Mutating a helical minibinder against NATD1

The target is protein NATD1 from Drosophilinae: MNYALGLGEERSYGTHIVIRHTRDRFYTDINEIRAELQYTIRDGVMTIRSTNVPKELGGHGIGKLLAKAALDYALLNGQFIVIKCRFVQYYIDKYEPQYAEYILK

The starting binder has 63 residues: DEEIRREAKEILKIFLEIIQELLEKAPNNPEAKKALKEIREISREFTKTLEEEYGIDPVELLQ

The site centres on a target helix bearing Tyr73, Leu75 and Leu76, against which the binder's first two helices lie. They also reach the target's Gln98, Tyr99 and Tyr102, while the binder's third helix and adjoining loops meet target residues Val18 to His21 and Phe26. All structures and outcomes here are computed, with no experimental confirmation. Each design is made from, and compared with, the best so far, called the reference.

1. In a word, the prediction for Ser43 to Trp with Val59 to Asn is worse, and by a wide margin. The binder has no reliable placement, leaving only the old contacts as clues. Ser43 hydrogen-bonds to the backbone of target Leu76, where tryptophan may not fit. Val59 nestles among target Ile19, His21, Phe26 and Tyr73, an unpromising home for a polar amide. Either mutation could be responsible.

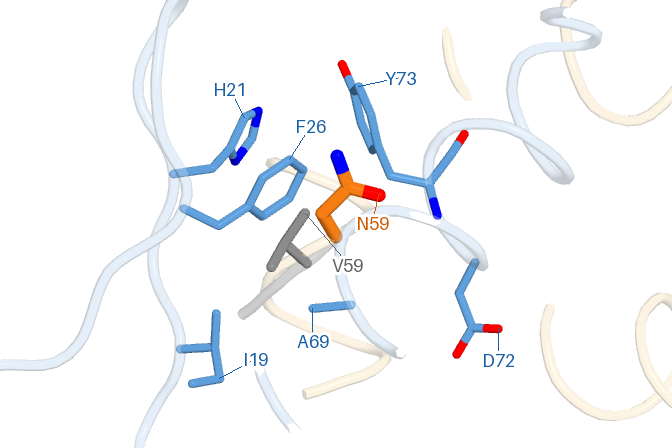
Val59 to Asn, overlaid on the reference pose near target Ile19, His21, Phe26 and Tyr73, with the old side chain gray, the new orange and target residues blue. The close-ups each come from a single predicted structure, whose polar contacts are dashed; the text goes by what most predictions agree on, which may be fewer bonds.

2. If the binder takes on Arg44 to Lys and Thr47 to Val, its predicted engagement is enhanced, and this design becomes the reference. Both lie in helix 2. Lys44 keeps the backbone hydrogen bond with target Leu76 and the contact with Asn77. Position 47 trades target Asn77 for Tyr73 and Leu76, so swapping its hydroxyl for a methyl plausibly helps, though neither mutation is tested alone.

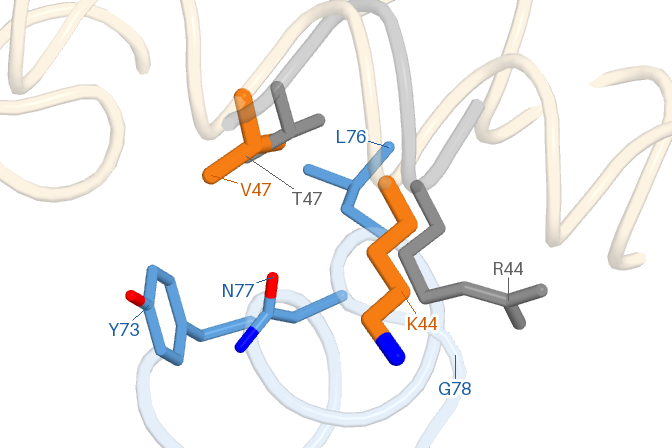
Arg44 to Lys and Thr47 to Val beside target Tyr73, Leu76 and Asn77.

3. Once Lys33 to Asn is introduced, modelled binding is about as tight as before, and the reference stays. This helix 2 residue gives up a salt bridge to target Glu101 and now only grazes it. The charge pair apparently contributes little, as is common when water competes for both partners.

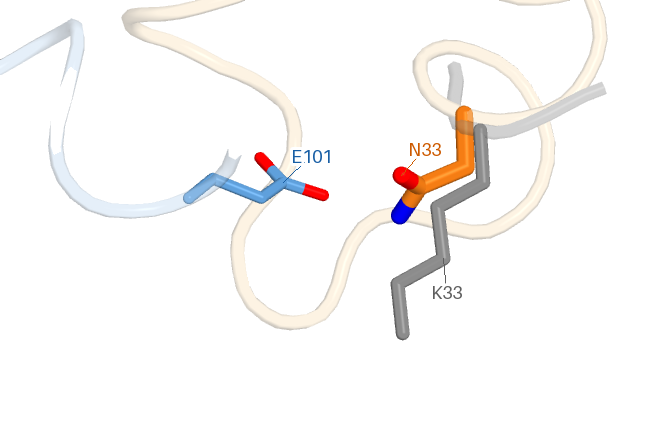
Lys33 to Asn near target Glu101.

4. Carrying Leu36 to Asn and Asp57 to Gly, the binder is predicted to bind worse than the reference. In helix 2, a hydrogen bond replaces nonpolar packing against target Tyr102. In the loop before helix 3, glycine loses the hydrogen bond to target His21, and nearby Val59 lets go of target Ile19, Arg20 and His21. A more flexible loop may unsettle that helix, but either mutation could carry the cost.

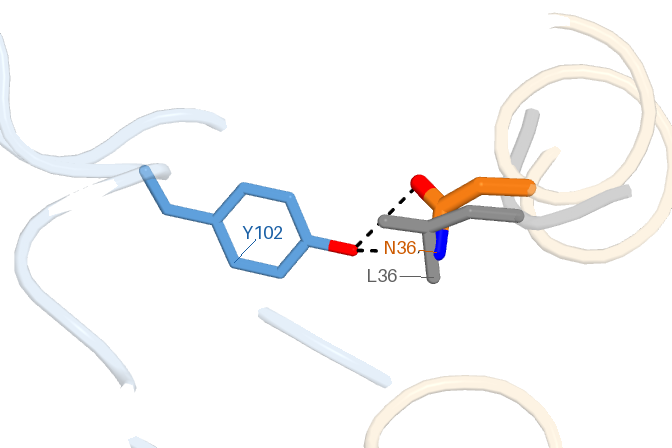
Leu36 to Asn beside target Tyr102.

5. Summed up in a word, the forecast for Arg40 to His with Gln63 to Asn is better, and both are carried forward. His40, in helix 2, drops arginine's hydrogen bonds to the target backbone at Ala74 and Gln79, but keeps the one at Leu75, preserves the packing and bonds to Tyr102. The shorter terminal Asn63 contacts target Val18 and hydrogen-bonds to the backbone of target Ile19, while Asp57 gains a bond to the His21 backbone. The benefit could come from either region.

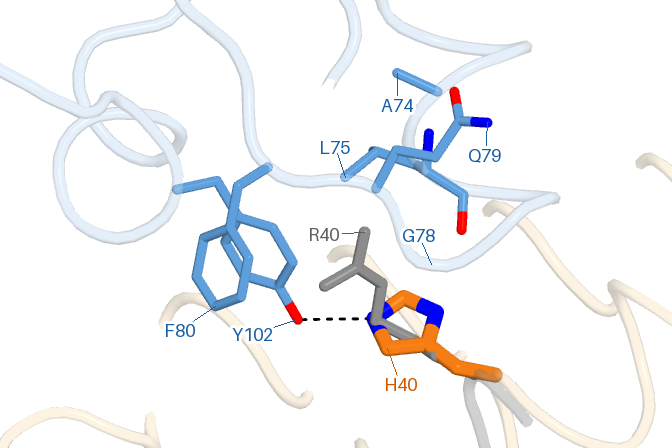
Arg40 to His among target Ala74, Leu75, Gly78, Gln79 and Tyr102.

6. If the binder takes on Leu23 to Lys and Asp57 to Ser, engagement is expected to be severely impaired. Lys23 leaves target Leu75 for Glu101, and its helix 1 neighbours lose their hold: binder Ile19 on Leu75, and Gln20 on Gln98 and Tyr99. The new charge may draw the helix out of place. Ser57, meanwhile, bonds to the side chain of target His21 but misses its backbone.

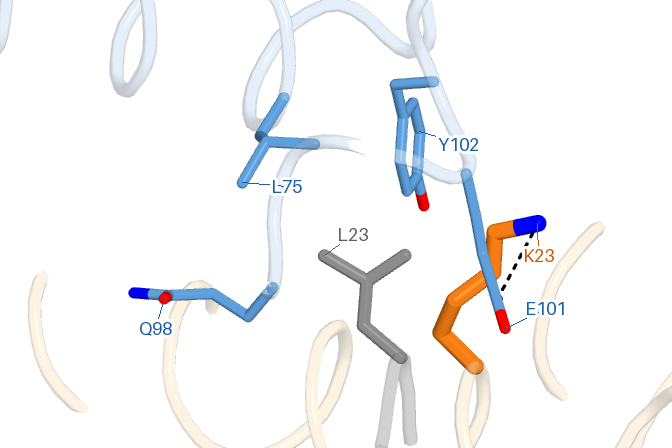
Leu23 to Lys near target Leu75, Gln98, Glu101 and Tyr102.

7. Once Glu51 to Ile is introduced, the design becomes a weaker binder in the prediction. Glu51, in helix 2, both lies against target Tyr73 and hydrogen-bonds to it, whereas isoleucine scarcely reaches it. Asp57 also loses its bond to the backbone of target His21. This edge of the tyrosine seems to suit a long, polar partner.

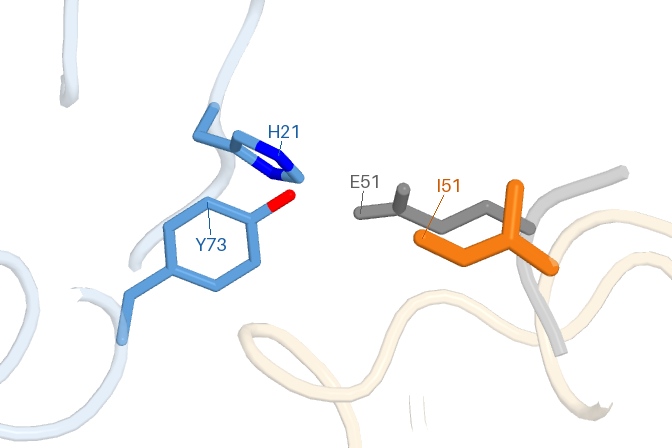
Glu51 to Ile near target His21 and Tyr73.

8. Carrying Ile19 to Leu in helix 1, the binder is predicted to bind better than the reference, which it replaces. Isoleucine touches target Leu75, while leucine reaches both Leu75 and Leu76. Moving the branch one carbon outward probably improves the fit to this nonpolar patch. Nearby, Leu23 trades target Leu75 for Tyr99 and Glu24 meets Gln98, although His40 loses its bond to Tyr102.

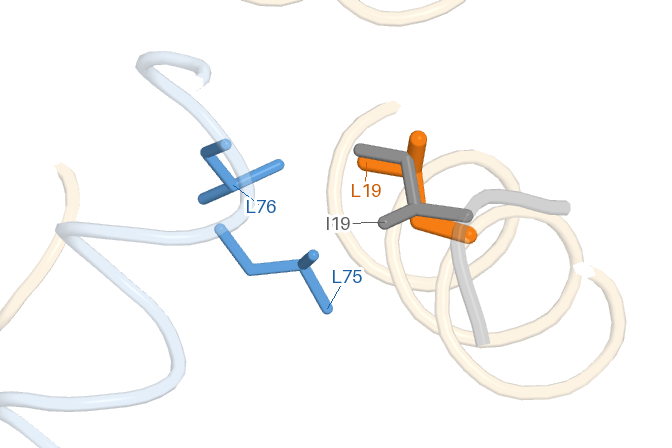
Binder Ile19 to Leu beside target Leu75 and Leu76.

9. The short verdict on Lys33 to Trp with Asp57 to Gly is much worse predicted binding. No dependable arrangement of the complex emerges. In the reference, Lys33 only brushes target Glu101, whereas Asp57 holds both the backbone and side chain of target His21. That casts suspicion on glycine, but the bulky tryptophan cannot be cleared.

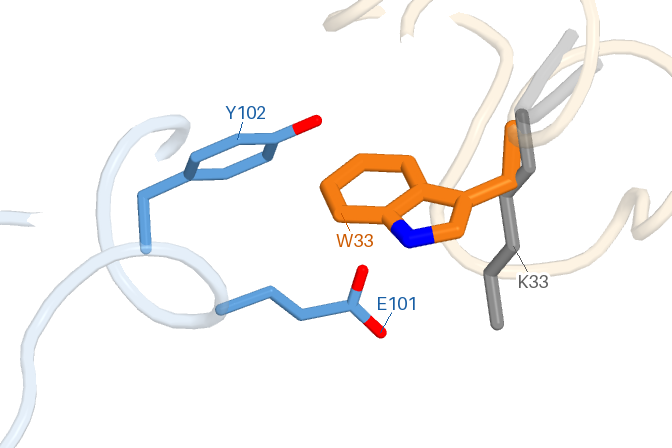
Lys33 to Trp, overlaid on the reference pose near target Glu101 and Tyr102.

10. If the binder takes on Lys33 to Arg, its computed engagement is roughly preserved, and the reference keeps lysine. The positive charge remains, and a marginal contact with target Glu101 gives way to no consistent contact. As in design 3, the position looks peripheral.

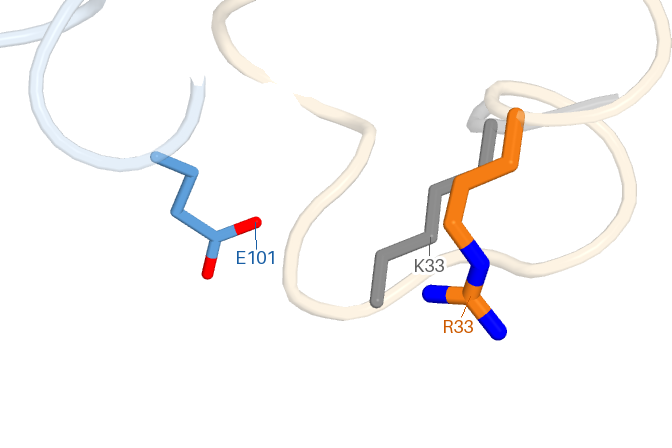
Lys33 to Arg near target Glu101.

11. Once Ala26 to Arg and Asp57 to Asn are introduced, predicted binding becomes far weaker. Ala26, at the end of helix 1, hardly meets target Glu101, and arginine finds no lasting partner. Asn57 retains the hydrogen bonds to target His21. The contacts do not explain the drop, though both mutations shift the binder's charge in the positive direction.

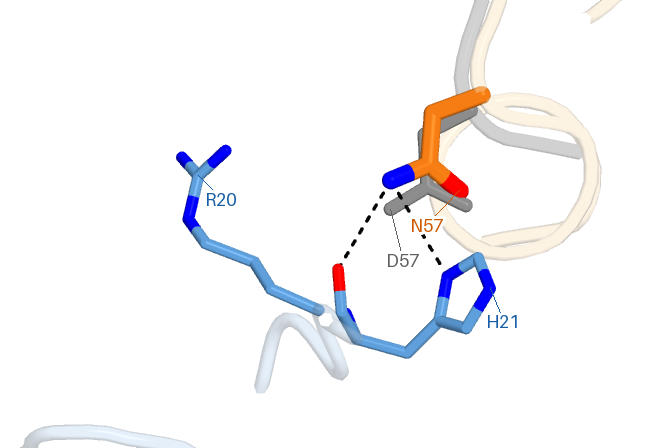
Asp57 to Asn beside target Arg20 and His21.

12. Carrying Gln20 to Leu and Asn63 to Gln, the binder is expected to bind far worse than the reference. Leu20, in helix 1, rests against target Leu75 and Tyr99 but cannot make glutamine's hydrogen bonds to Gln98 and Tyr99. Gln63 loses target Val18 and the bond to the backbone of target Ile19. The binder also shifts position, perhaps because polar anchors go at both ends of the site.

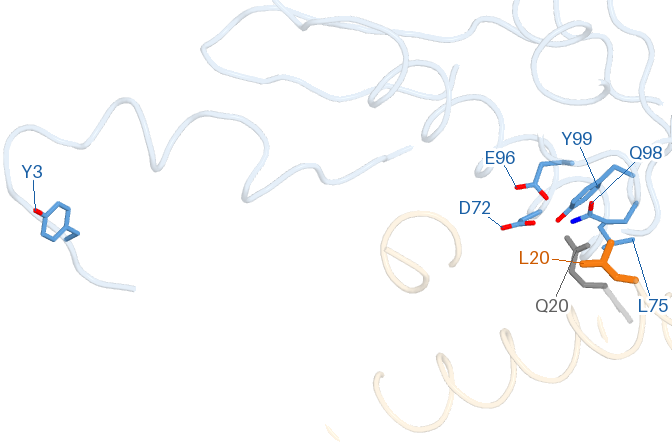
Gln20 to Leu among target Leu75, Gln98 and Tyr99.

13. Put briefly, the prediction for Leu16 to Gln with Ser43 to Tyr is far worse, and the binder's placement is uncertain. In the reference, Leu16 of helix 1 covers target Asp72 and Leu76, and Ser43 sits close against Leu76. Glutamine may bury a polar group there, and tyrosine may crowd the space. This echoes design 1, although neither design isolates position 43.

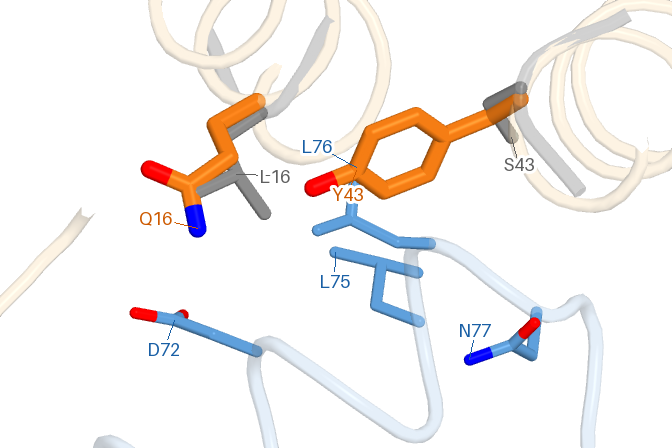
Leu16 to Gln and Ser43 to Tyr, overlaid on the reference pose near target Asp72, Leu75, Leu76 and Asn77.

14. If the binder takes on Leu23 to Trp and Lys33 to Arg, its modelled engagement is greatly impaired. Arg33 alone is neutral in design 10, which points to tryptophan. Leu23 fits against target Gln98, Tyr99 and Tyr102, while the larger ring meets Glu101 and Tyr102. It seems to disturb other binder residues too: Gln20 loses its bond to Gln98, Leu36 its packing on Tyr102, and Glu51 its packing on Tyr73.

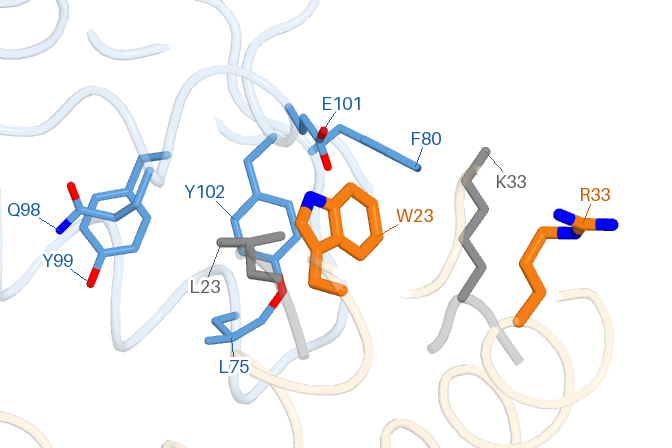
Leu23 to Trp and Lys33 to Arg near target Gln98, Tyr99, Glu101 and Tyr102.

15. Once Val59 to Ala is introduced, the binder's predicted hold weakens. Valine, in helix 3, spans target Ile19, Arg20, His21, Phe26 and Tyr73, but alanine reaches only His21 and Phe26. Binder Pro58 also parts from Tyr73. A lone methyl group probably leaves this pocket underfilled.

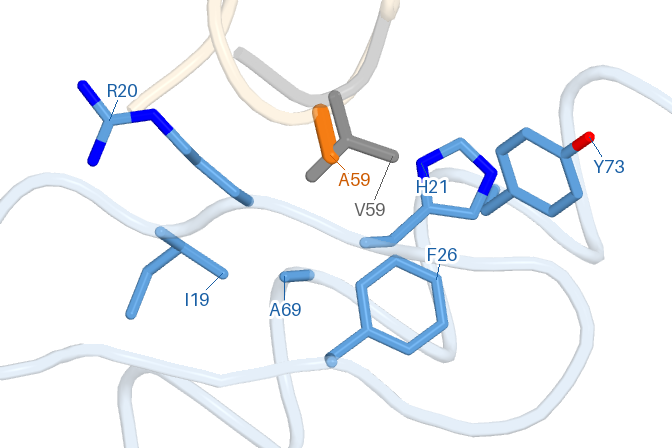
Val59 to Ala among target Ile19, Arg20, His21, Phe26 and Tyr73.

16. Carrying Gln20 to Phe and Asp57 to Ser, the binder is computed to bind far worse than the reference. The ring contacts target Leu75 and Tyr99 without replacing glutamine's hydrogen bonds, and the shorter Ser57 again misses the backbone of target His21. Both losses are plausible causes, and their shares cannot be separated.

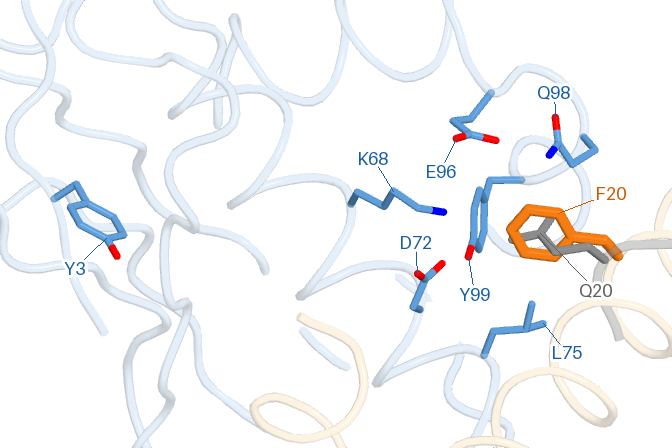
Gln20 to Phe near target Leu75, Gln98 and Tyr99.

17. The summary for Gln20 to Phe with Asn63 to Gln is much worse predicted binding. Phe20 touches target Leu75, Gln98 and Tyr99 but hydrogen-bonds to none. Gln63 loses target Val18, yet this time keeps its bond to the backbone of target Ile19. With designs 12 and 16, this suggests that packing cannot replace the Gln20 amide, though that position never changes alone.

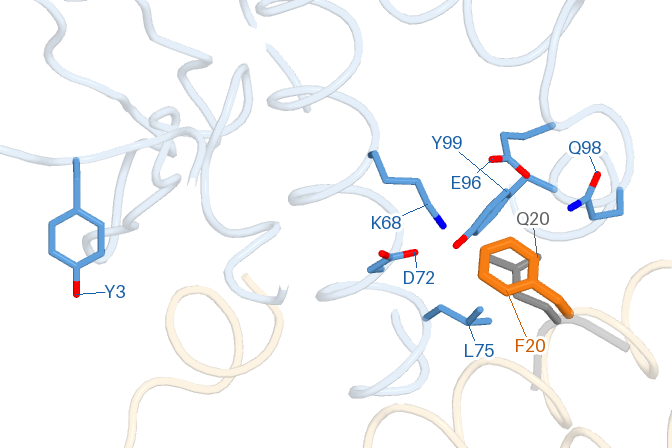
Gln20 to Phe among target Asp72, Leu75, Gln98 and Tyr99.

The best overall is design 8, predicted to bind far better than the start, with a confidently modelled interface. It carries Ile19 to Leu, Arg40 to His, Arg44 to Lys, Thr47 to Val and Gln63 to Asn.

Its sequence is: DEEIRREAKEILKIFLEILQELLEKAPNNPEAKKALKEIHEISKEFVKTLEEEYGIDPVELLN

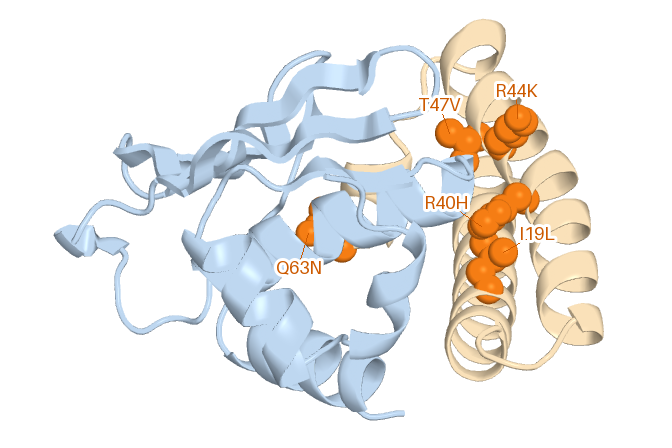
The final complex, with the target pale blue, the binder pale orange and side chains that differ from the start as orange spheres.

The predictions favor a binder that covers target Leu75 and Leu76 with medium-sized nonpolar side chains: Leu19 most clearly, supported by Leu12, Leu16 and Val47. They also favor Val59 in the pocket by target Phe26, and leucines at 23 and 36 against target Tyr102.

Around this packing, they favor polar groups of suitable reach: Glu51 for target Tyr73 and, on the less direct evidence of paired mutations, Gln20 for target Gln98 and Tyr99, Asp57 for target His21, and His40, Ser43 and Asn63 for the target backbone. Position 33 accepts lysine, arginine or asparagine.

The predictions argue against shrinking Val59, putting isoleucine at 51 or placing tryptophan at 23. More tentatively, they discourage aromatic bulk at 43, nonpolar residues at 20, replacing Asp57, and polar or charged substitutes at 16, 23, 36 and 59.